The starting design is an 84-residue minibinder that lies against its target, a bacterial DUF985 domain-containing protein, using its second and third helices and the loop between them.

Target sequence: MLDAEYFIEKLGLEPHIEGGYCKELYQNSRRFDDRPISSTIYYLLKSGQVSKFHRLKSDELWFYHCGSPMLVHEINSAGELSTTRLGLRVEHGYQPQILVSGDTVFGAEVAETDSFCLVSCMVSPGFDYRDFELFSSEALSRIFPQHQTLIRRLNGIWEK

Starting design: DEEEDERFDKAIKRAEELYEEAKKEYEEFKEKHGDDKEKVNQLLSRQNYFFYIKKFLEYVKNAKPPNALDQLESYEEILDEFEQ

A model of the two together, with the target as the first chain:
């Protein structure tokens, strides 16, 4: 049976700071502004895990592979929330590939219970920790108070 | 400088302490209530979050990018939130 643990073990995925598991597959050897012009990862989330709201300077493409659909939440600079369903059921409005533009606050979660989602992500320019922004739930809620419930779910403190 | 490095070292230690606490919570909850898979996954994610925050703080301390202090402040705010 192909489950989350199968892919974590066989693909050698490791924990990621924003949440879930990842492994870098590729960095383009050419450089732009002292960074690879692109890089890619595998990324896996289990049900109950989230990709916390974060922001990059780079564009990030998400490519669905298998499992549950993933919900990708984006908050633009005007504070508008959009949620895209990453998955194969295009007749239901799902998209197998999505773009998160640079400078967008975004996060993700698995749509179904008792499941997981495996994707690939490509960032261009390639990932660099200098551009990676992570937020406390309180700080992000001060910027976007209208989305406090979602921000707390992704970035917040669970009841102990 | 030395003051800056001490501030990073303090944050790294705070992250390590939160990691050890989260690890204990995860292991105990999984032992007692392992059939609650979503809660198990949430606790594992919290454990991994602090583990990775520690590693990222170590990276930023050693690399000293131009925005190192801004990143440190953001991580300190996150740590503050979980220590309350």
């Amino acid at each position: 049976m192909l489950d989350a643990e199968y892919f974590i073990e066989k693909l050698g995925l490791e924990p990621h700071i924003e949440g879930g598991y990842c492994k870098e597959l590729y960095q383009n050897s050419r450089r732009f502004d002292d960074r690879p012009i692109s890089s890619t990862i595998y990324y896996l989330l289990k049900s109950g895990q989230v990709s916390k709201f974060h922001r990059l300077k780079s564009d990030e493409l998400w490519f669905y592979h298998c499992g549950s659909p993933m919900l990708v939440h984006e908050i633009n600079s005007a504070g508008e929330l959009s949620t895209t369903r990453l998955g194969l059921r295009v007749e239901h409005g799902y998209q197998p590939q999505i773009l998160v533009s640079g400078d967008t606050v975004f996060g993700a979660e698995v749509a179904e219970t008792d499941s997981f989602c495996l994707v690939s992500c490509m960032v261009s320019p390639g990932f660099d920790y200098r551009d990676f922004e992570l937020f406390s739930s309180e700080a992000l809620s001060r910027i976007f108070p209208q989305h406090q419930t979602l921000i707390r779910r992704l970035n917040g403190i669970w009841e102990k | 400088d030395e003051e800056e490095d001490e501030r990073f070292d303090k944050a790294i230690k705070r992250a390590e302490e939160l990691y050890e606490e989260a690890k204990k919570e995860y292991e105990e909850f999984k032992e007692k209530h392992g059939d609650d898979k979503e809660k198990v996954n949430q606790l594992l994610s919290r454990q991994n979050y602090f583990f990775y925050i520690k590693k990222f703080l170590e990276y930023v301390k050693n690399a000293k990018p131009p925005n190192a202090l801004d990143q440190l402040e953001s991580y300190e705010e996150i740590l503050d939130e979980f220590e309350q």

Helix 2 runs from the target's Thr113, past Gly48 and Trp158, to a largely hydrophobic patch formed by Ile17, Tyr129 and Phe132. The connecting loop touches the target's Arg130, and helix 3 follows the target from Leu134 to Glu138 and reaches Ile157. All structures and effects described here come from a prediction model and may differ from what real proteins would do.

## Variant 1: Q42A

Carrying Q42A, the binder is predicted to bind far worse than the starting design. Gln42, on helix 2, rests against the target's Gly48 and Trp158, whereas the alanine variant has no reliable placement on the target. A methyl group is probably too short to fill the space between those residues.

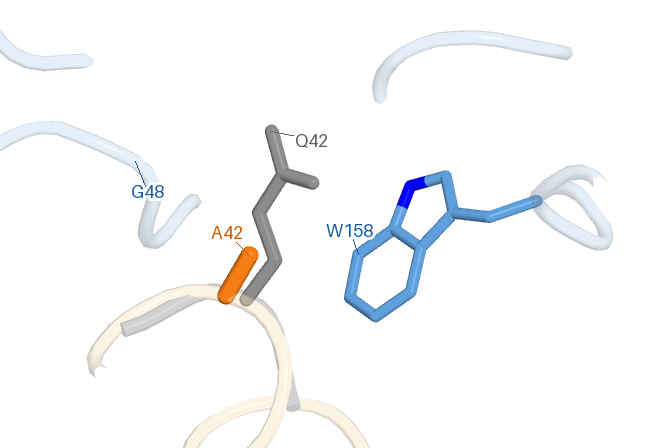
Q42A laid onto the earlier pose near the target's Gly48 and Trp158, with the old side chain gray, the new one orange and target residues blue. Only one of the repeated predictions is pictured each time, with dashes for its possible hydrogen bonds; some don't hold up in repeat predictions, and the text doesn't count them.

## Variant 2: F56D

With F56D, the modelled binder appears to hold the target much less tightly. The Phe56 ring on helix 2 sits among the target's Ile17, Tyr129 and Phe132, and with aspartate the model finds no convincing pose. The likely cost is twofold: a nonpolar surface is lost, and a charge is placed where water can hardly reach it.

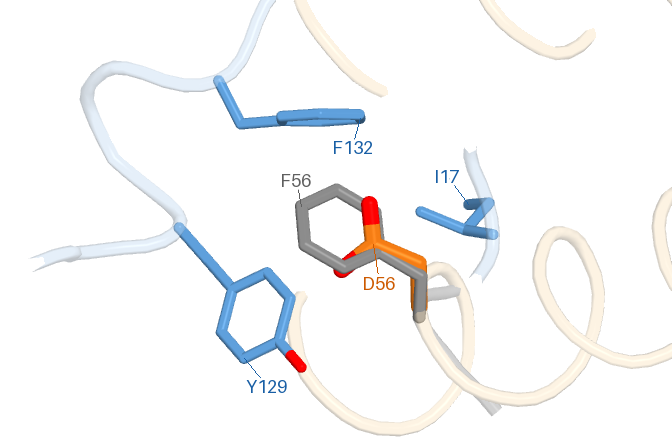
F56D laid onto the earlier pose, with the target's Ile17, Tyr129 and Phe132.

## Variant 3: R46Y

The model suggests that R46Y leaves affinity lower than before. Arg46 of helix 2 lies against the target's Trp158, but the tyrosine variant's position is uncertain. Arginine can lay its flexible chain and positive charge along an indole ring, an arrangement that a rigid, neutral tyrosine may not reproduce.

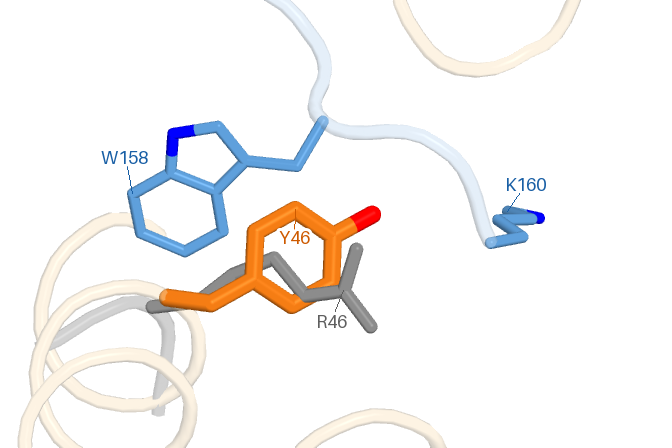
R46Y laid onto the earlier pose, with the target's Trp158 and Lys160.

## Variant 4: I78S

Carrying I78S, the binder is expected to bind much more weakly. Ile78 on helix 3 covers the target's Leu134, Phe135 and Ser136; with serine, no dependable pose emerges. A small, polar side chain presumably leaves this largely nonpolar stretch uncovered.

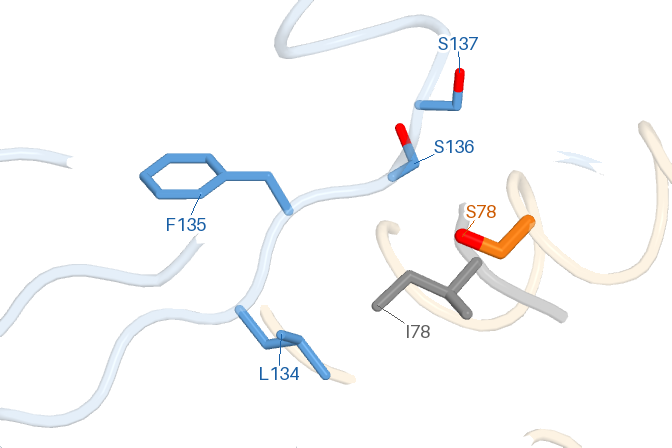
I78S beside the target's Leu134, Phe135, Ser136 and Ser137.

## Variant 5: Y52D

With Y52D, predicted binding is far looser. Tyr52 of helix 2 leans on the target's His16 and Ile17, and the aspartate variant cannot be placed with confidence. Aspartate lacks the ring's broad face, and its charge may be unwelcome near the target's Ile17 and acidic Glu18.

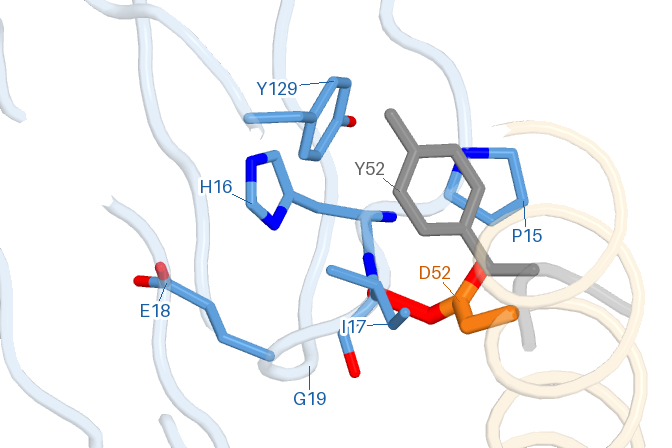
Y52D with the target's Pro15 through Gly19 and Tyr129.

## Variant 6: E81N

The model suggests that E81N leaves affinity far lower. Glu81 on helix 3 touches the target's Ser136, Ser137 and Ile157 and hydrogen bonds to the backbone of Ser137 and Glu138. The asparagine variant has no trustworthy pose. Although it removes a negative charge near the target's Glu138, the shorter, neutral side chain probably cannot maintain those backbone bonds.

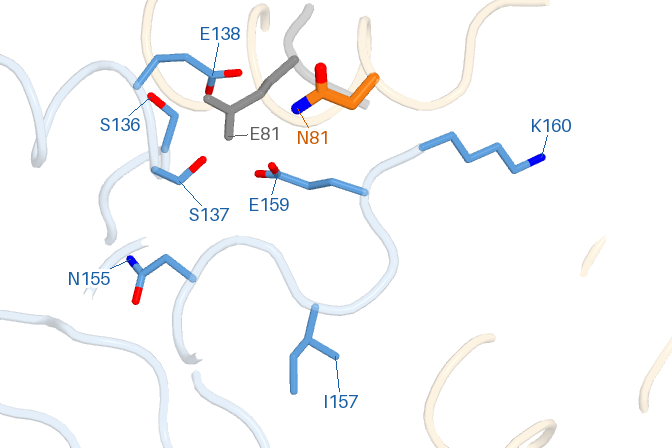
E81N among target residues including Ser136, Ser137, Glu138 and Ile157.

## Variant 7: Y52A

Carrying Y52A, the binder is predicted to bind worse than the starting design. Alanine removes the ring that meets the target's His16 and Ile17, and the pose is again uncertain. Since alanine adds no charge, the ring itself seems to matter, while the larger loss with aspartate suggests an extra penalty for charge.

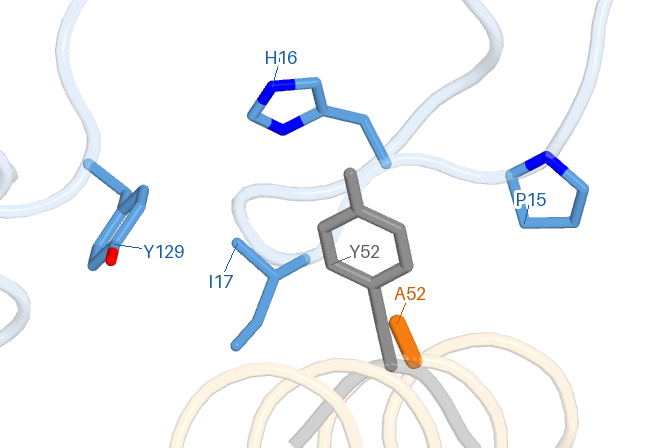
Y52A with the target's Pro15, His16, Ile17 and Tyr129.

## Variant 8: I53L

With I53L, the binder appears in the model to bind less tightly. Ile53 on helix 2 touches the target's Ile17, whereas leucine yields no well-defined pose. The two side chains are equal in size but branch at different carbons, so shape may count here as well as hydrophobicity.

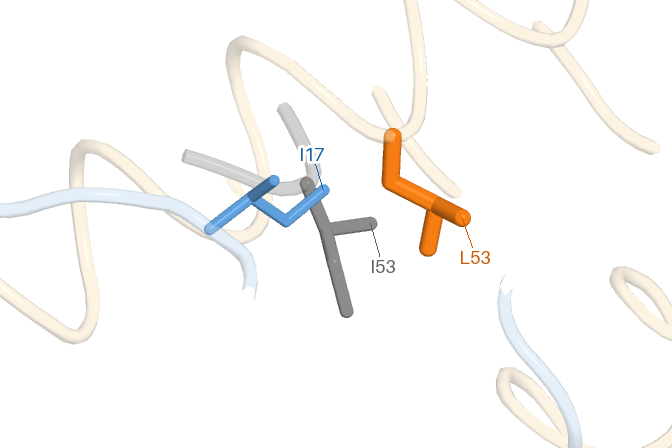
I53L next to the target's Ile17.

## Variant 9: Y59K

The model suggests that Y59K leaves affinity higher than before, and this variant becomes the current lead. At position 59 on helix 2, lysine rests on the target's Tyr129, as tyrosine did. The binder's Val60 now joins it there, and Glu38 gains a hydrogen bond to the backbone of the target's Asp114, though this brings like charges close. The binder's Tyr52 loses contact with the target's His16. A slender, positively charged chain may suit the aromatic face of Tyr129 while letting the helix settle closer.

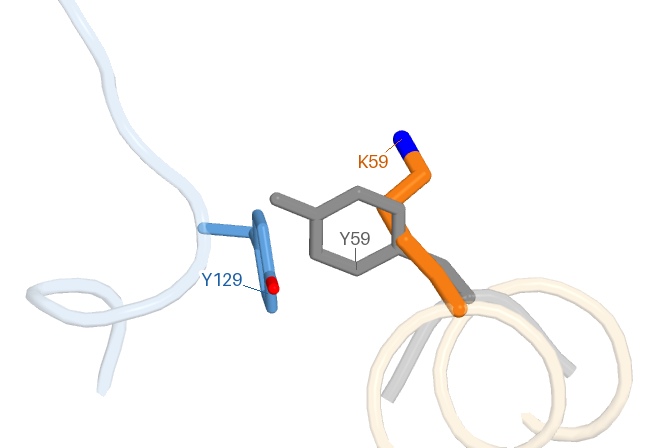
Y59K against the target's Tyr129.

## Variant 10: D36N

Carrying D36N, the binder is expected to bind about as well as the current lead, and the substitution is not kept. Neither aspartate nor asparagine at this loop position makes lasting contact with the target. The binder's Lys39 gains a hydrogen bond to the backbone of the target's Glu159, without evident benefit.

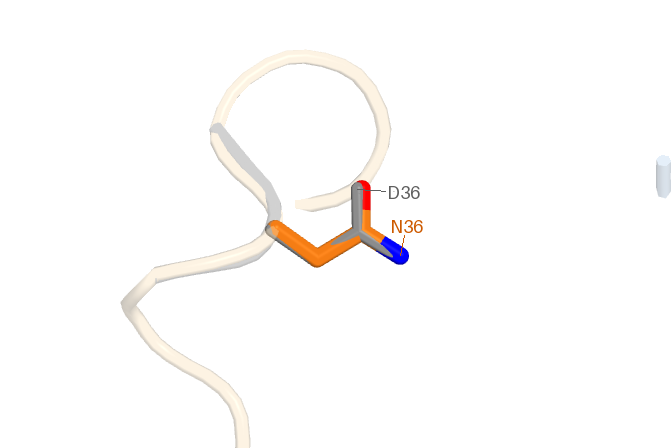
D36N, with no target residue near enough to be drawn.

## Variant 11: I53Y

With I53Y, the modelled binder appears to grip less tightly than the current lead. Tyrosine still touches the target's Ile17, but the pose shifts. The binder's Tyr49, Ala63 and Tyr75 gain contacts with the target's Trp158, Tyr129 and Phe132, respectively, while Glu38 loses its hold on the target's Ser47 and Asp114. Together with the leucine result, this suggests a space fitted closely to isoleucine.

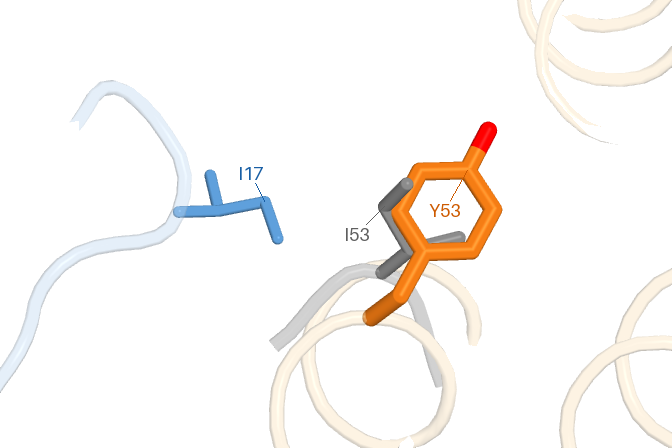
I53Y next to the target's Ile17.

## Variant 12: E77R

The model suggests that E77R leaves affinity far below that of the current lead. On helix 3, glutamate and arginine alike only graze the target's Ser136 and Ala139, so the contacts do not explain the drop. The charge reversal may matter in some less direct way.

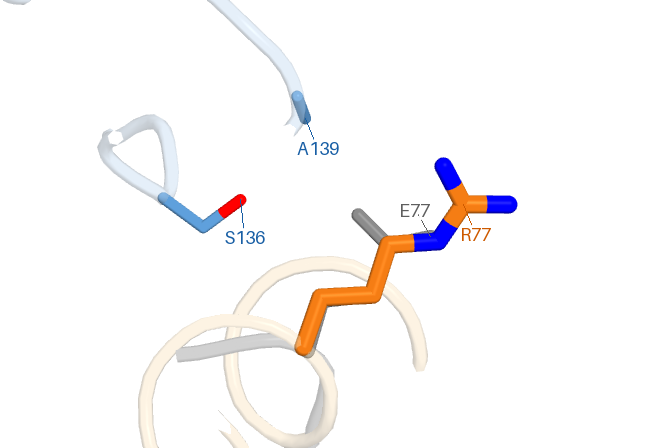
E77R near the target's Ser136 and Ala139.

## Variant 13: F56W

Carrying F56W, the binder is predicted to bind better than the current lead, which it replaces, retaining Y59K. Tryptophan keeps the contacts with the target's Ile17, Tyr129 and Phe132 and also reaches Phe127. The binder's Asn41, Pro65 and Tyr75 gain contacts with the target's Gln49, Tyr129 and Leu134, respectively. In exchange, its Tyr52 and Gln71 lose hydrogen bonds to the target backbone, and Glu81 leaves the target's Ser136. The larger ring probably fills the hydrophobic patch more completely, consistent with the poor showing of aspartate.

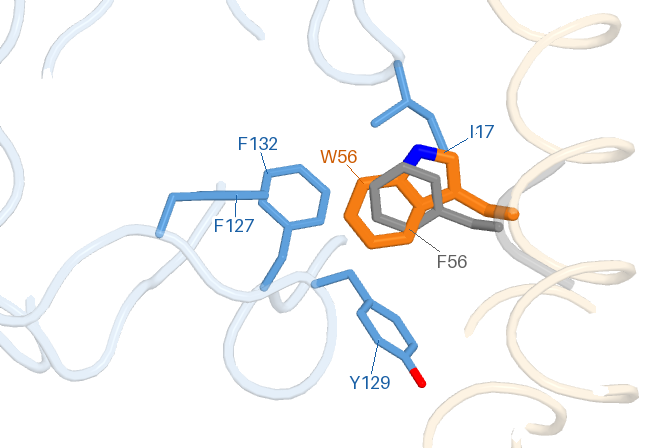
F56W among the target's Ile17, Phe127, Tyr129 and Phe132.

## Variant 14: K37S

With K37S, predicted binding is weaker than for the current lead. Lys37 on helix 2 just brushes the target's Asp114, and serine makes no lasting contact. The binder's Glu38 gains contact with the target's Gly48, while Asn41 loses its backbone hydrogen bond to the target's Gln49. Even a loosely placed lysine may help by offsetting the negative charges of the binder's Glu38 and the target's Asp114.

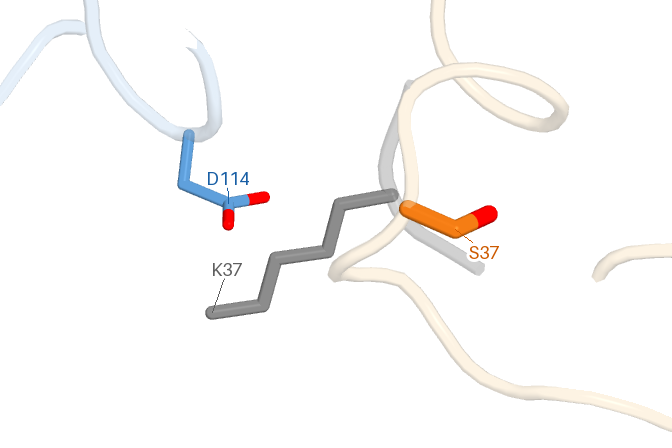
K37S near the target's Asp114.

## Variant 15: F82M

The model suggests that F82M leaves affinity much lower than before. Phe82 of helix 3 presses on the target's Ile157, whereas methionine merely skims Trp158 and Glu159. The binder also loses the Asn41 bond to the target's Gln49 and the Pro65 contact with its Tyr129. The rigid ring may anchor this end of the helix in a way that a flexible chain cannot.

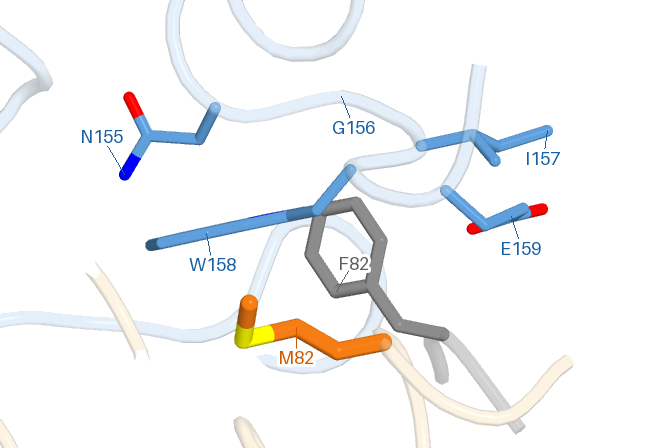
F82M beside the target's Asn155 through Glu159.

## Variant 16: L44E

Carrying L44E, the binder is expected to bind better and becomes the current lead, with Y59K and F56W retained. Leu44 on helix 2 scarcely meets the target's Tyr21. Glutamate hydrogen bonds to that tyrosine and forms a salt bridge with the target's Lys46. The binder's Ser45 trades its hydrogen bond to the target's Gln49 for simple packing, and Glu38 no longer crowds the target's Asp114. The gain probably comes from matching a carboxylate to two polar partners that leucine could not use.

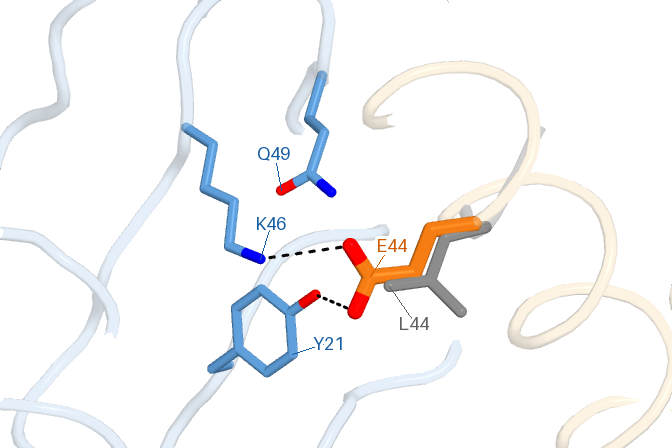
L44E with the target's Tyr21, Lys46 and Gln49.

## Variant 17: S45Q

With S45Q, the binder appears in the model to bind about as tightly as the current lead, and the substitution is not kept. Like serine, glutamine at this helix 2 position touches the target's Gln49. It also reaches the target's Gly19 and hydrogen bonds to the backbone of Gly20 and Val50. However, the binder's Arg46 loses contact with the target's Trp158, so gains and losses may cancel.

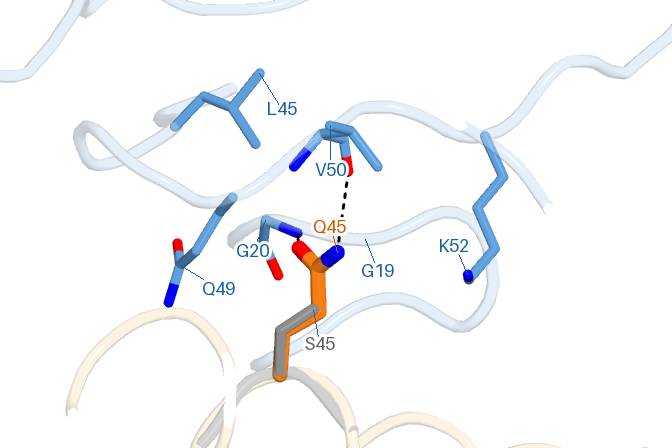
S45Q among target residues including Gly19, Gly20, Gln49 and Val50.

## The final design

The best design overall carries L44E/F56W/Y59K. It has a confidently modelled interface and is predicted to bind far better than the starting design.

Final sequence: DEEEDERFDKAIKRAEELYEEAKKEYEEFKEKHGDDKEKVNQLESRQNYFFYIKKWLEKVKNAKPPNALDQLESYEEILDEFEQ

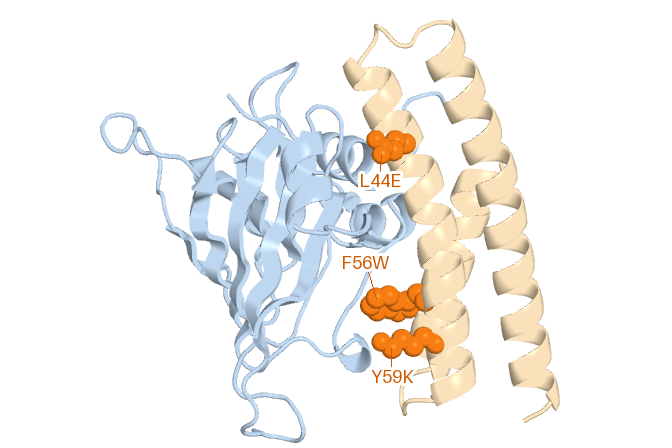
The final complex, with the target pale blue, the binder pale orange and the side chains that differ from the start shown as orange spheres.

## What the target wants from a binder

Against the target's Ile17 and its aromatic neighbours, the predictions favor a large ring at binder position 56, with tryptophan the best tried, supported by Tyr52 and Ile53. Lysine is preferred to tyrosine at position 59, beside the target's Tyr129. Earlier in helix 2, they favor Gln42 and Arg46 against the target's Trp158, a glutamate at 44 for its Tyr21 and Lys46, and Lys37 near its Asp114. On helix 3, they favor the hydrophobic bulk of Ile78, the ring of Phe82 and the reach of Glu81 to the target backbone.

The changes to avoid, on these predictions, are aspartate at binder position 52 or 56, shorter side chains at 37, 42, 52, 78 or 81, and arginine at 77. Hydrophobic character alone seems insufficient at 53 and 82, where shape also appears to matter. Positions 36 and 45 tolerate the polar replacements tried, but added hydrogen bonds do not by themselves bring tighter predicted binding.